# Editing a helical minibinder against a Lachnospiraceae cupin

A protein surface that mixes charged and nonpolar side chains poses a chemical problem: a binder must cover the nonpolar groups without stranding the charges away from water or a partner. The site examined here, formed by loops and nearby strands of a cupin from Lachnospiraceae, was of this kind. All structures and binding outcomes below were computed, and none was measured experimentally.

Target sequence: MKRSETNGIDIYEYDKNSGKNFQPLIQFGDWRVAAASENGSGNGPITAMSRHMETDEVFVLLKGSCTIFAGGNGDHSADITPVEMEPLRLYNIRRGTWHARIIAPGSLILVVENRVTGDFNSETEVLERPVGSGV

Starting 66-residue binder: NEEEVEAKLKLAKEATRKAIRSFYARGNDEAVELVESLFRAVKAVPDPKEKRKGIIELLQVIKQLQ

A model of the two together, with the target as the first chain:
């Protein structure tokens, strides 16, 4: 993304104009740091859950508000539970855990996970009934 | 049929995962990006006949890159 550099420190920022919800920012070794926003009108209900089969995924609230929907670690999502994020807390979504999120307008979360993560080692399950609502 | 193509996609997904991890371990980031992007595109194809063609092409690209 747009960056500056000062004496061995690289500075990255989320590009609000890119049109992308999820933006990888820093990658080193086996880990990746990204940021994600609502980036448009994405306050609609959750219609699908996803899980990553080869990484934990850490979320941190940087500004605004975000709800994580946790669906457990079974073969299918179940007992979908909203988790309202708070500042200064780390939310580790364990490998194989069904999840989704609603990021409010003007909000931003930090995401940390293994660098080798994508559709090839993730699963998506469409919900019979949407959950949650926009903010 | 559609069910048969989805079974082939599951096999291709596993082959893709193994290939990407191998390319990554060798430091071949270009191969990782190409193969990931191809798998994502194939997964998104709605027509079963075209998806089957995409799966074949994906596996051929993986073979050529190894």

In the starting model, binder residues Lys13, Thr16, Arg17 and Ile20 of helix 1 and Glu36 and Phe39 of helix 2 gathered around target Phe120. Binder Arg17 and Arg21 formed salt bridges with target Glu54, binder Tyr24 lay against target Arg115 and Val116, and binder Asp29 paired with that same arginine. A script chose the binder edits, and each mutant was compared with the parent sequence, meaning the best design at that point.

## 1. p.Arg40Lys

Binder Arg40, on helix 2, only grazed target Asp119. When introduced into this binder, p.Arg40Lys had no appreciable effect on predicted binding. Lysine made the same marginal contact, probably because it preserved a flexible positive side chain, although binder Tyr24 lost its packing against target Arg115. The parent sequence was retained.

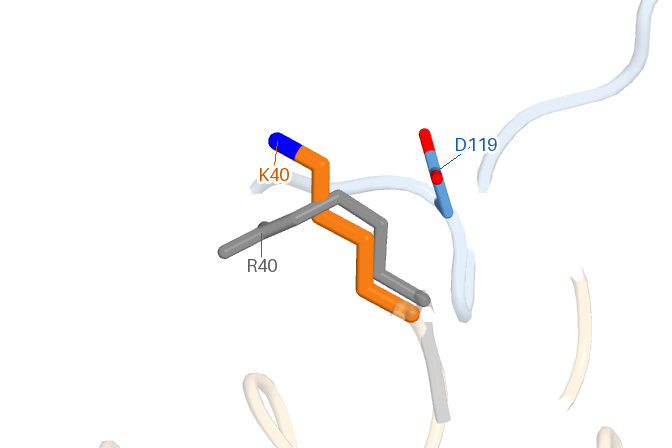
The p.Arg40Lys edit beside target Asp119, with the old side chain in gray, the new one in orange and the target in blue. These views use one predicted model apiece and draw its polar contacts as dashes; a bond that most other predictions lack is treated as absent in the text.

## 2. p.Leu9Ile/p.Tyr24Arg/p.Ala25Arg

Among these helix 1 residues, only Tyr24 had steady contacts, touching target Arg115 and Val116 and hydrogen-bonding to the Gly29 backbone. This mutant's predicted binding was far weaker than that of the parent sequence, which was kept. No reliable pose emerged. An arginine facing target Arg115 may have been repelled, but the edits were not separated.

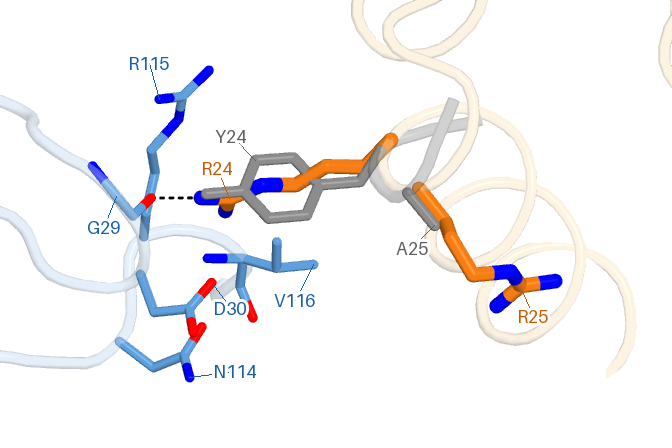
The p.Tyr24Arg/p.Ala25Arg edits near target Gly29, Arg115 and Val116.

## 3. p.Leu11Ile/p.Ile20Trp/p.Arg40Lys

Binder Ile20 rested on target Phe120, Arg40 brushed target Asp119, and Leu11 had no lasting contact. Once these edits were in the sequence, computed affinity was higher, and the mutant became the parent sequence.

The pose shifted, with Trp20 spreading across target Val116, Thr117, Gly118, Phe120 and Asn121. Binder Arg17 and Tyr24 gained backbone hydrogen bonds, while Lys13 lost its bond to target Ser122. The broad indole ring plausibly contributed, since Ile11 and Lys40 made no steady contact, but it was not tested alone.

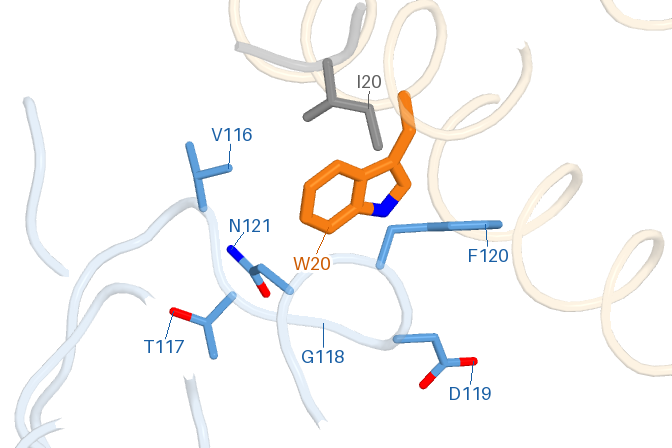
The p.Ile20Trp edit against the target segment from Val116 to Asn121.

## 4. p.Tyr24Phe/p.Glu36Gly/p.Phe39Ile

Binder Tyr24 hydrogen-bonded with target Arg115 and Thr117. On helix 2, Glu36 touched target Asp119 and Phe120, and Phe39 also met Phe120. The predicted change in binding was a large decrease, and the edits were discarded. The binder could not be placed with confidence. Losing the tyrosine hydroxyl, loosening the helix with glycine or removing the ring at position 39 could each have contributed.

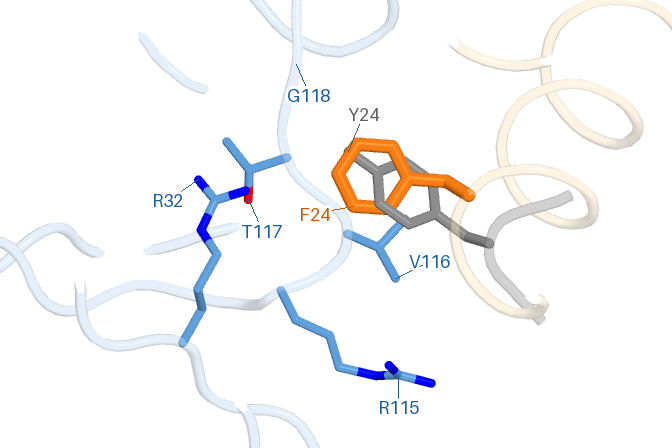
The p.Tyr24Phe edit near target Arg115, Val116 and Thr117.

## 5. p.Thr16Met/p.Glu36Arg/p.Phe39Ile

Binder Thr16, Glu36 and Phe39 all bordered target Phe120, and Glu36 also bonded to the target Asp119 backbone. Introduced together, the edits severely impaired modelled binding and were not kept. No dependable complex was obtained. Longer side chains at 16 and 36 and a branched one at 39 may have distorted the space that received the target ring.

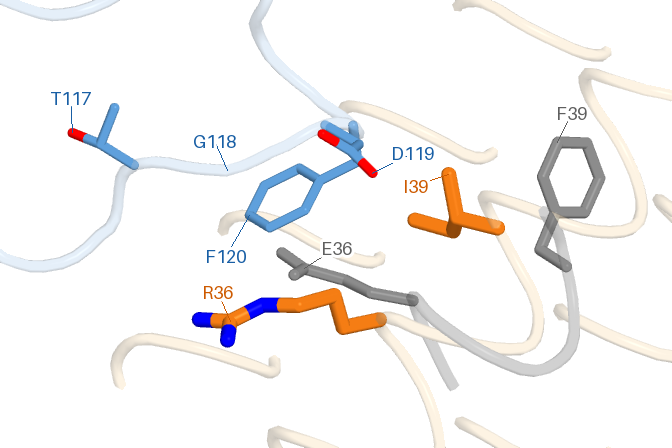
The p.Glu36Arg/p.Phe39Ile edits beside target Asp119 and Phe120.

## 6. p.Arg21His

Binder Arg21, on helix 1, formed a salt bridge with target Glu54. The mutant was predicted to bind more weakly than the parent sequence, which stayed in place. His21 hydrogen-bonded to Glu54 and packed against it and target Val116. Binder Lys13 gained backbone hydrogen bonds, but Arg17 and Tyr24 lost theirs. In this Trp20 background, the new contacts apparently did not repay those losses and that of the ion pair.

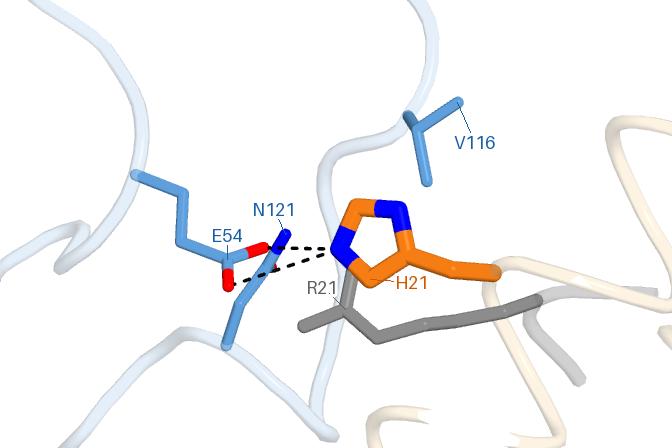
The p.Arg21His edit with target Glu54, Val116 and Asn121.

## 7. p.Lys10Glu/p.Ile11Leu/p.Thr16Ser

On helix 1, Thr16 touched target Phe120, whereas Lys10 and Ile11 had no steady target partner. With these edits in place, expected affinity was far lower, so the parent sequence remained. Ser16 still touched Phe120, and binder Val35 joined it. The contacts did not explain the decline, although the lost threonine methyl group or the charge reversal might have mattered.

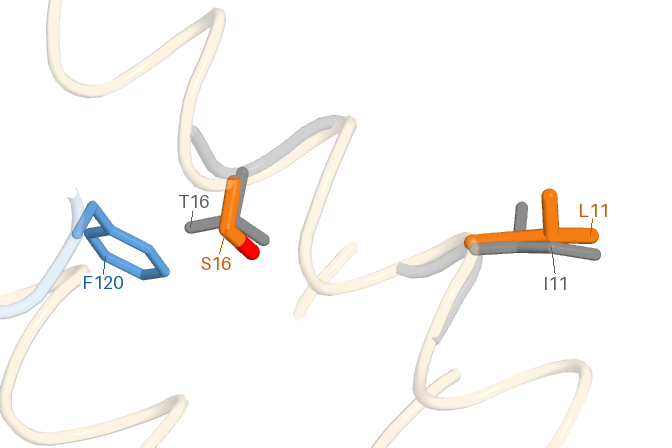
The p.Ile11Leu/p.Thr16Ser edits with target Phe120.

## 8. p.Arg17Asn/p.Trp20His/p.Tyr24Gln

Binder Arg17, Trp20 and Tyr24 lined one face of helix 1 and covered much of the target segment from Arg115 to Asn121. The computed result was a steep decrease in binding, and the mutant was set aside. It had no trustworthy pose, possibly because smaller polar side chains removed too much packing surface at once.

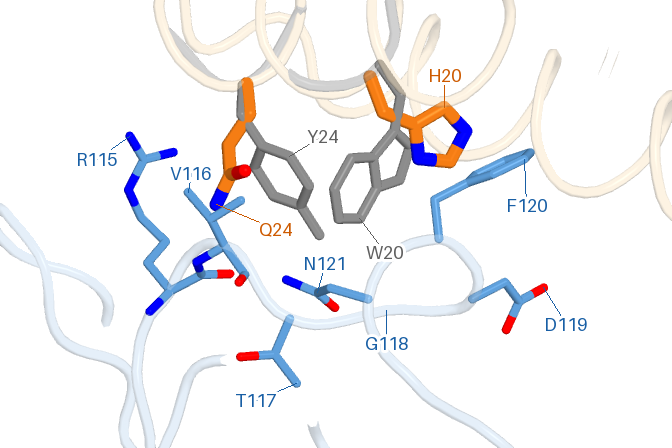
The p.Trp20His/p.Tyr24Gln edits laid onto the earlier pose, beside target Arg115 through Asn121.

## 9. p.Trp20Val/p.Arg21His/p.Val32Ala

Binder Trp20 lay across the target loop around Phe120, Arg21 paired with target Glu54, and Val32 on helix 2 had no persistent contact. When introduced, these edits improved predicted binding, and all were carried forward.

The pose shifted again. Val20 touched only target Phe120, while His21 hydrogen-bonded to target Glu54 and packed against it and Val116. Binder Lys13 recovered its bond to target Ser122, and Arg17 its packing with target Glu54 and Asn121, although Arg17 and Tyr24 gave up backbone bonds. Because p.Arg21His alone had been unfavorable, its value probably depended on the smaller residues at 20 or 32.

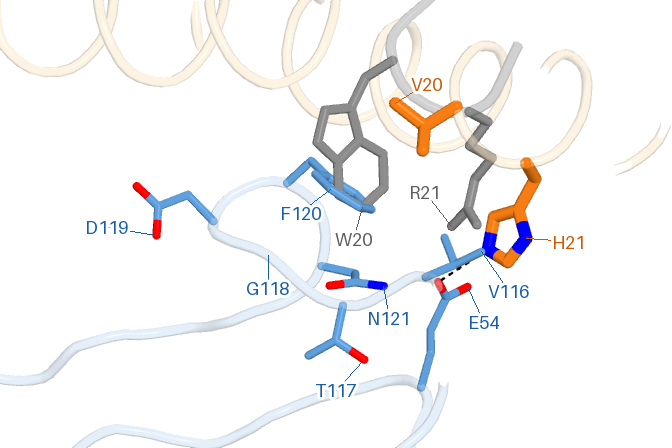
The p.Trp20Val/p.Arg21His edits near target Glu54, Val116 and Phe120.

## 10. p.Glu36Ser

Binder Glu36 lay against target Phe120. This mutant's modelled binding was stronger than that of the parent sequence, which it replaced. Ser36 kept the contact, and no others changed. A small neutral residue may have fitted more easily beside the ring, while avoiding a partly buried negative charge near target Asp119.

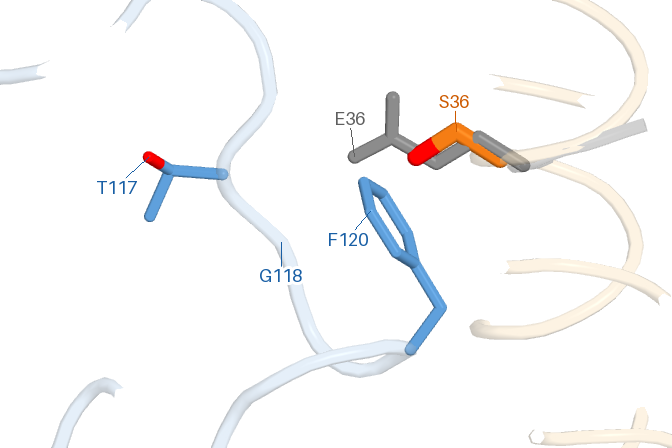
The p.Glu36Ser edit beside target Thr117, Gly118 and Phe120.

## 11. p.Tyr24Glu

Binder Tyr24 leaned on target Arg115 and Val116. Once glutamate took its place, predicted affinity was far lower, and the edit was dropped. No convincing pose remained. Although glutamate could in principle pair with arginine, the result suggested that this patch needed the packing surface of tyrosine more than an opposite charge.

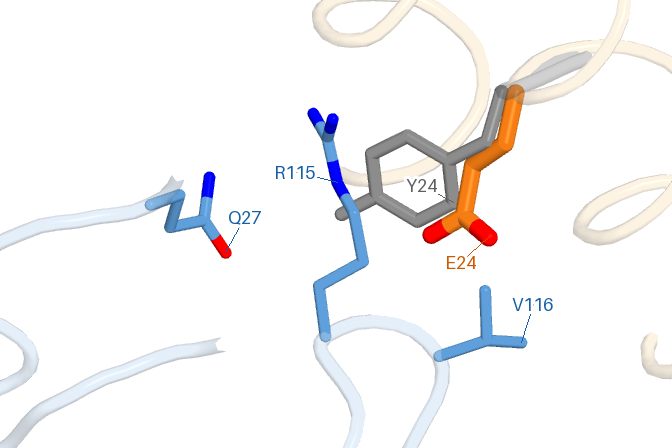
The p.Tyr24Glu edit laid onto the earlier pose, near target Gln27, Arg115 and Val116.

## 12. p.Lys13His/p.His21Val/p.Phe39Lys

Binder Lys13 engaged target Phe120 and Ser122, His21 met target Glu54 and Val116, and Phe39 covered target Asp119 and Phe120. The predicted effect was a large loss of binding, leaving the parent sequence unchanged. The binder's placement became uncertain. Lost hydrogen bonds or a charge beside the target ring could have been responsible.

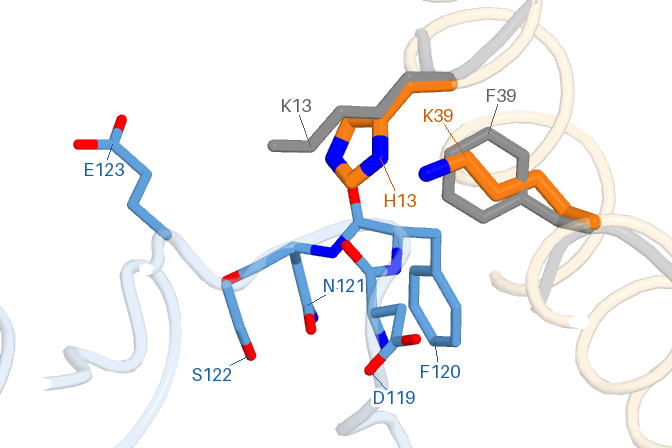
The p.Lys13His/p.Phe39Lys edits laid onto the earlier pose, near target Asp119, Phe120 and Ser122.

## 13. p.Ser36Phe

Binder Ser36 flanked target Phe120. When introduced into this binder, p.Ser36Phe greatly impaired computed binding and was not retained. Phe36 reached target Thr117 and Gly118 as well as Phe120, and binder Val20 gained contact with target Val116. The wider contact thus brought no benefit, perhaps because the bulky ring crowded the loop or screened its backbone from water.

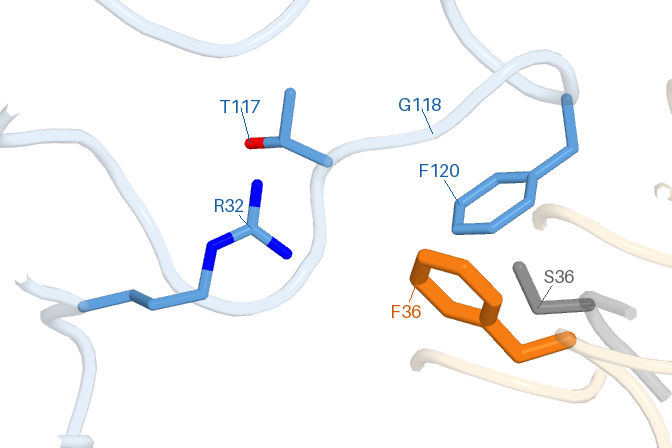
The p.Ser36Phe edit with target Arg32, Thr117, Gly118 and Phe120.

## 14. p.Lys13Tyr/p.Arg17Val/p.Ser36Leu

All three original binder residues touched target Phe120, with Lys13 also bonding to target Ser122 and Arg17 pairing with target Glu54. Predicted binding was much weaker than that of the parent sequence, which was kept. No credible pose was found. Valine could not preserve the salt bridge, and leucine may have crowded position 36, but neither effect was isolated.

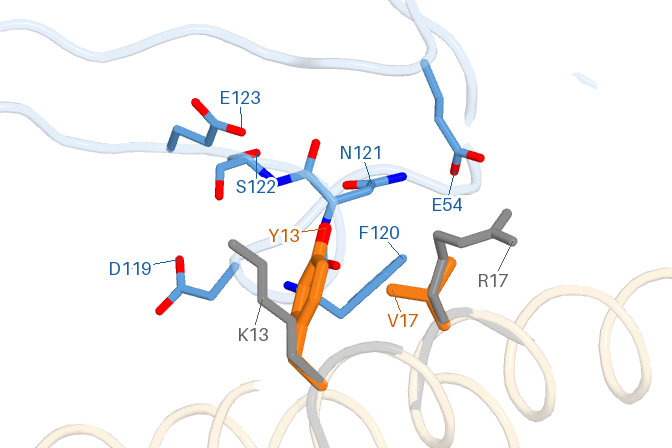
The p.Lys13Tyr/p.Arg17Val edits laid onto the earlier pose, near target Glu54, Phe120 and Ser122.

## 15. p.Asp29Pro

Binder Asp29, early in helix 2, formed a salt bridge with target Arg115. With proline in the sequence, expected affinity was essentially unchanged, and the parent sequence stood. Pro29 made no stable contact, while binder Glu33 gained a hydrogen bond to target Gln27. Either the salt bridge contributed little or the new bond compensated, and proline is often tolerated near the start of a helix.

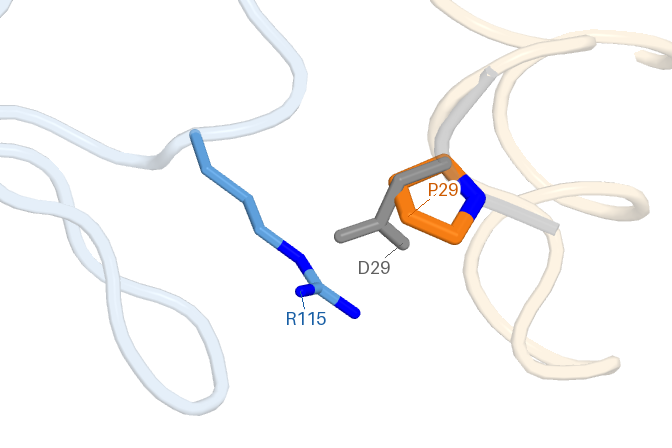
The p.Asp29Pro edit beside target Arg115.

## 16. p.Lys13Tyr/p.Arg17His/p.Asp29Gln

Binder Lys13 bonded to the target Ser122 backbone, while Arg17 and Asp29 paired with target Glu54 and Arg115, respectively. The modelled change in binding was a sharp decrease, and the edits were rejected.

In a shifted pose, Tyr13 hydrogen-bonded to target Glu54, His17 touched target Val116 and Phe120, and Gln29 reached target Phe22 and Pro24. Binder His21 lost its hold on Glu54. The new contacts seemed to be poor substitutes for the original polar network.

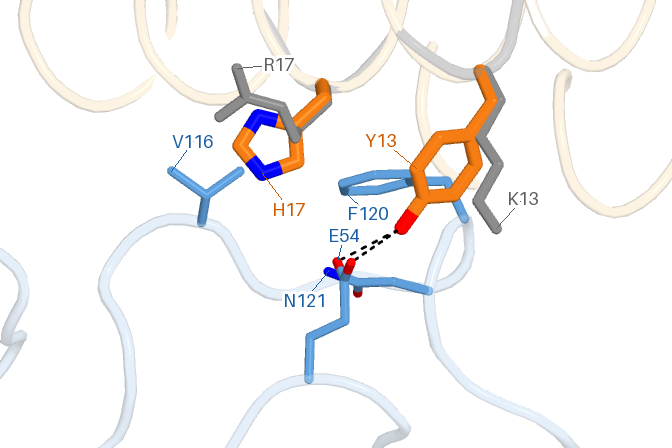
The p.Lys13Tyr/p.Arg17His edits near target Glu54, Val116, Phe120 and Asn121, with the old binder laid onto the new pose.

## 17. p.His21Tyr

Binder His21 hydrogen-bonded to target Glu54 and packed against it and Val116. Introducing p.His21Tyr left predicted binding about the same, so histidine was retained. Tyr21 reproduced those contacts, although binder Arg17 no longer touched target Asn121. Either ring apparently supplied a suitable mix of flat surface and hydrogen-bond donor.

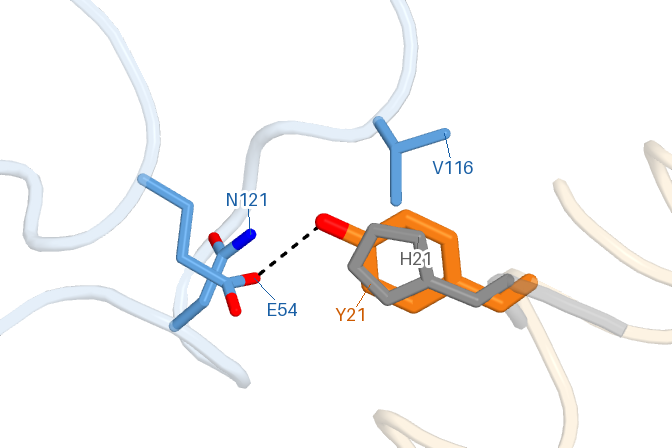
The p.His21Tyr edit with target Glu54, Val116 and Asn121.

## The final design and what the predictions favored

Mutant 10 was the best design overall. It carried p.Leu11Ile/p.Ile20Val/p.Arg21His/p.Val32Ala/p.Glu36Ser/p.Arg40Lys, had a confidently modelled interface, and was predicted to bind far better than the starting binder.

Final sequence: NEEEVEAKLKIAKEATRKAVHSFYARGNDEAAELVSSLFKAVKAVPDPKEKRKGIIELLQVIKQLQ

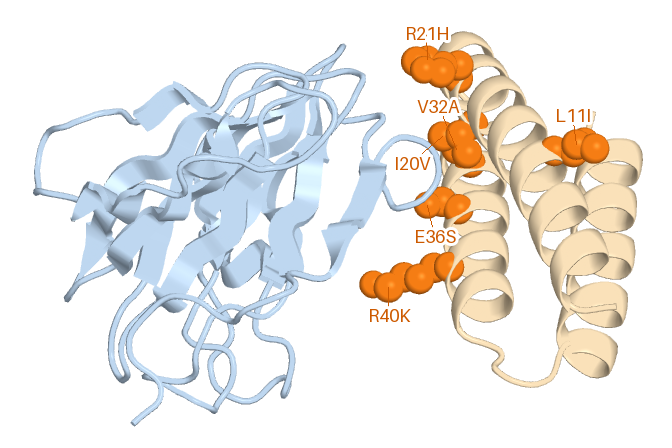
The final complex, with the target in pale blue, the binder in pale orange and side chains differing from the start as orange spheres.

The predictions favored a binder that enclosed target Phe120 between two helices, using Lys13, Thr16, Arg17, Val20, Ser36 and Phe39. Single edits supported a small neutral serine at 36. A compact nonpolar residue at 20, threonine at 16 and an aromatic ring at 39 were supported only by combined edits.

Around this core, the favored binder kept Lys13 for the target Ser122 backbone, Arg17 for target Glu54, and Tyr24 for packing against target Arg115 and Val116. With Val20 and Ala32 present, position 21 accepted either histidine or tyrosine as a hydrogen-bonding ring facing Glu54. The salt bridge from binder Asp29 was replaceable.

The predictions argued against bulk at binder position 36, against exchanging Tyr24 for an acid, and against changing several of the residues around target Phe120 at once.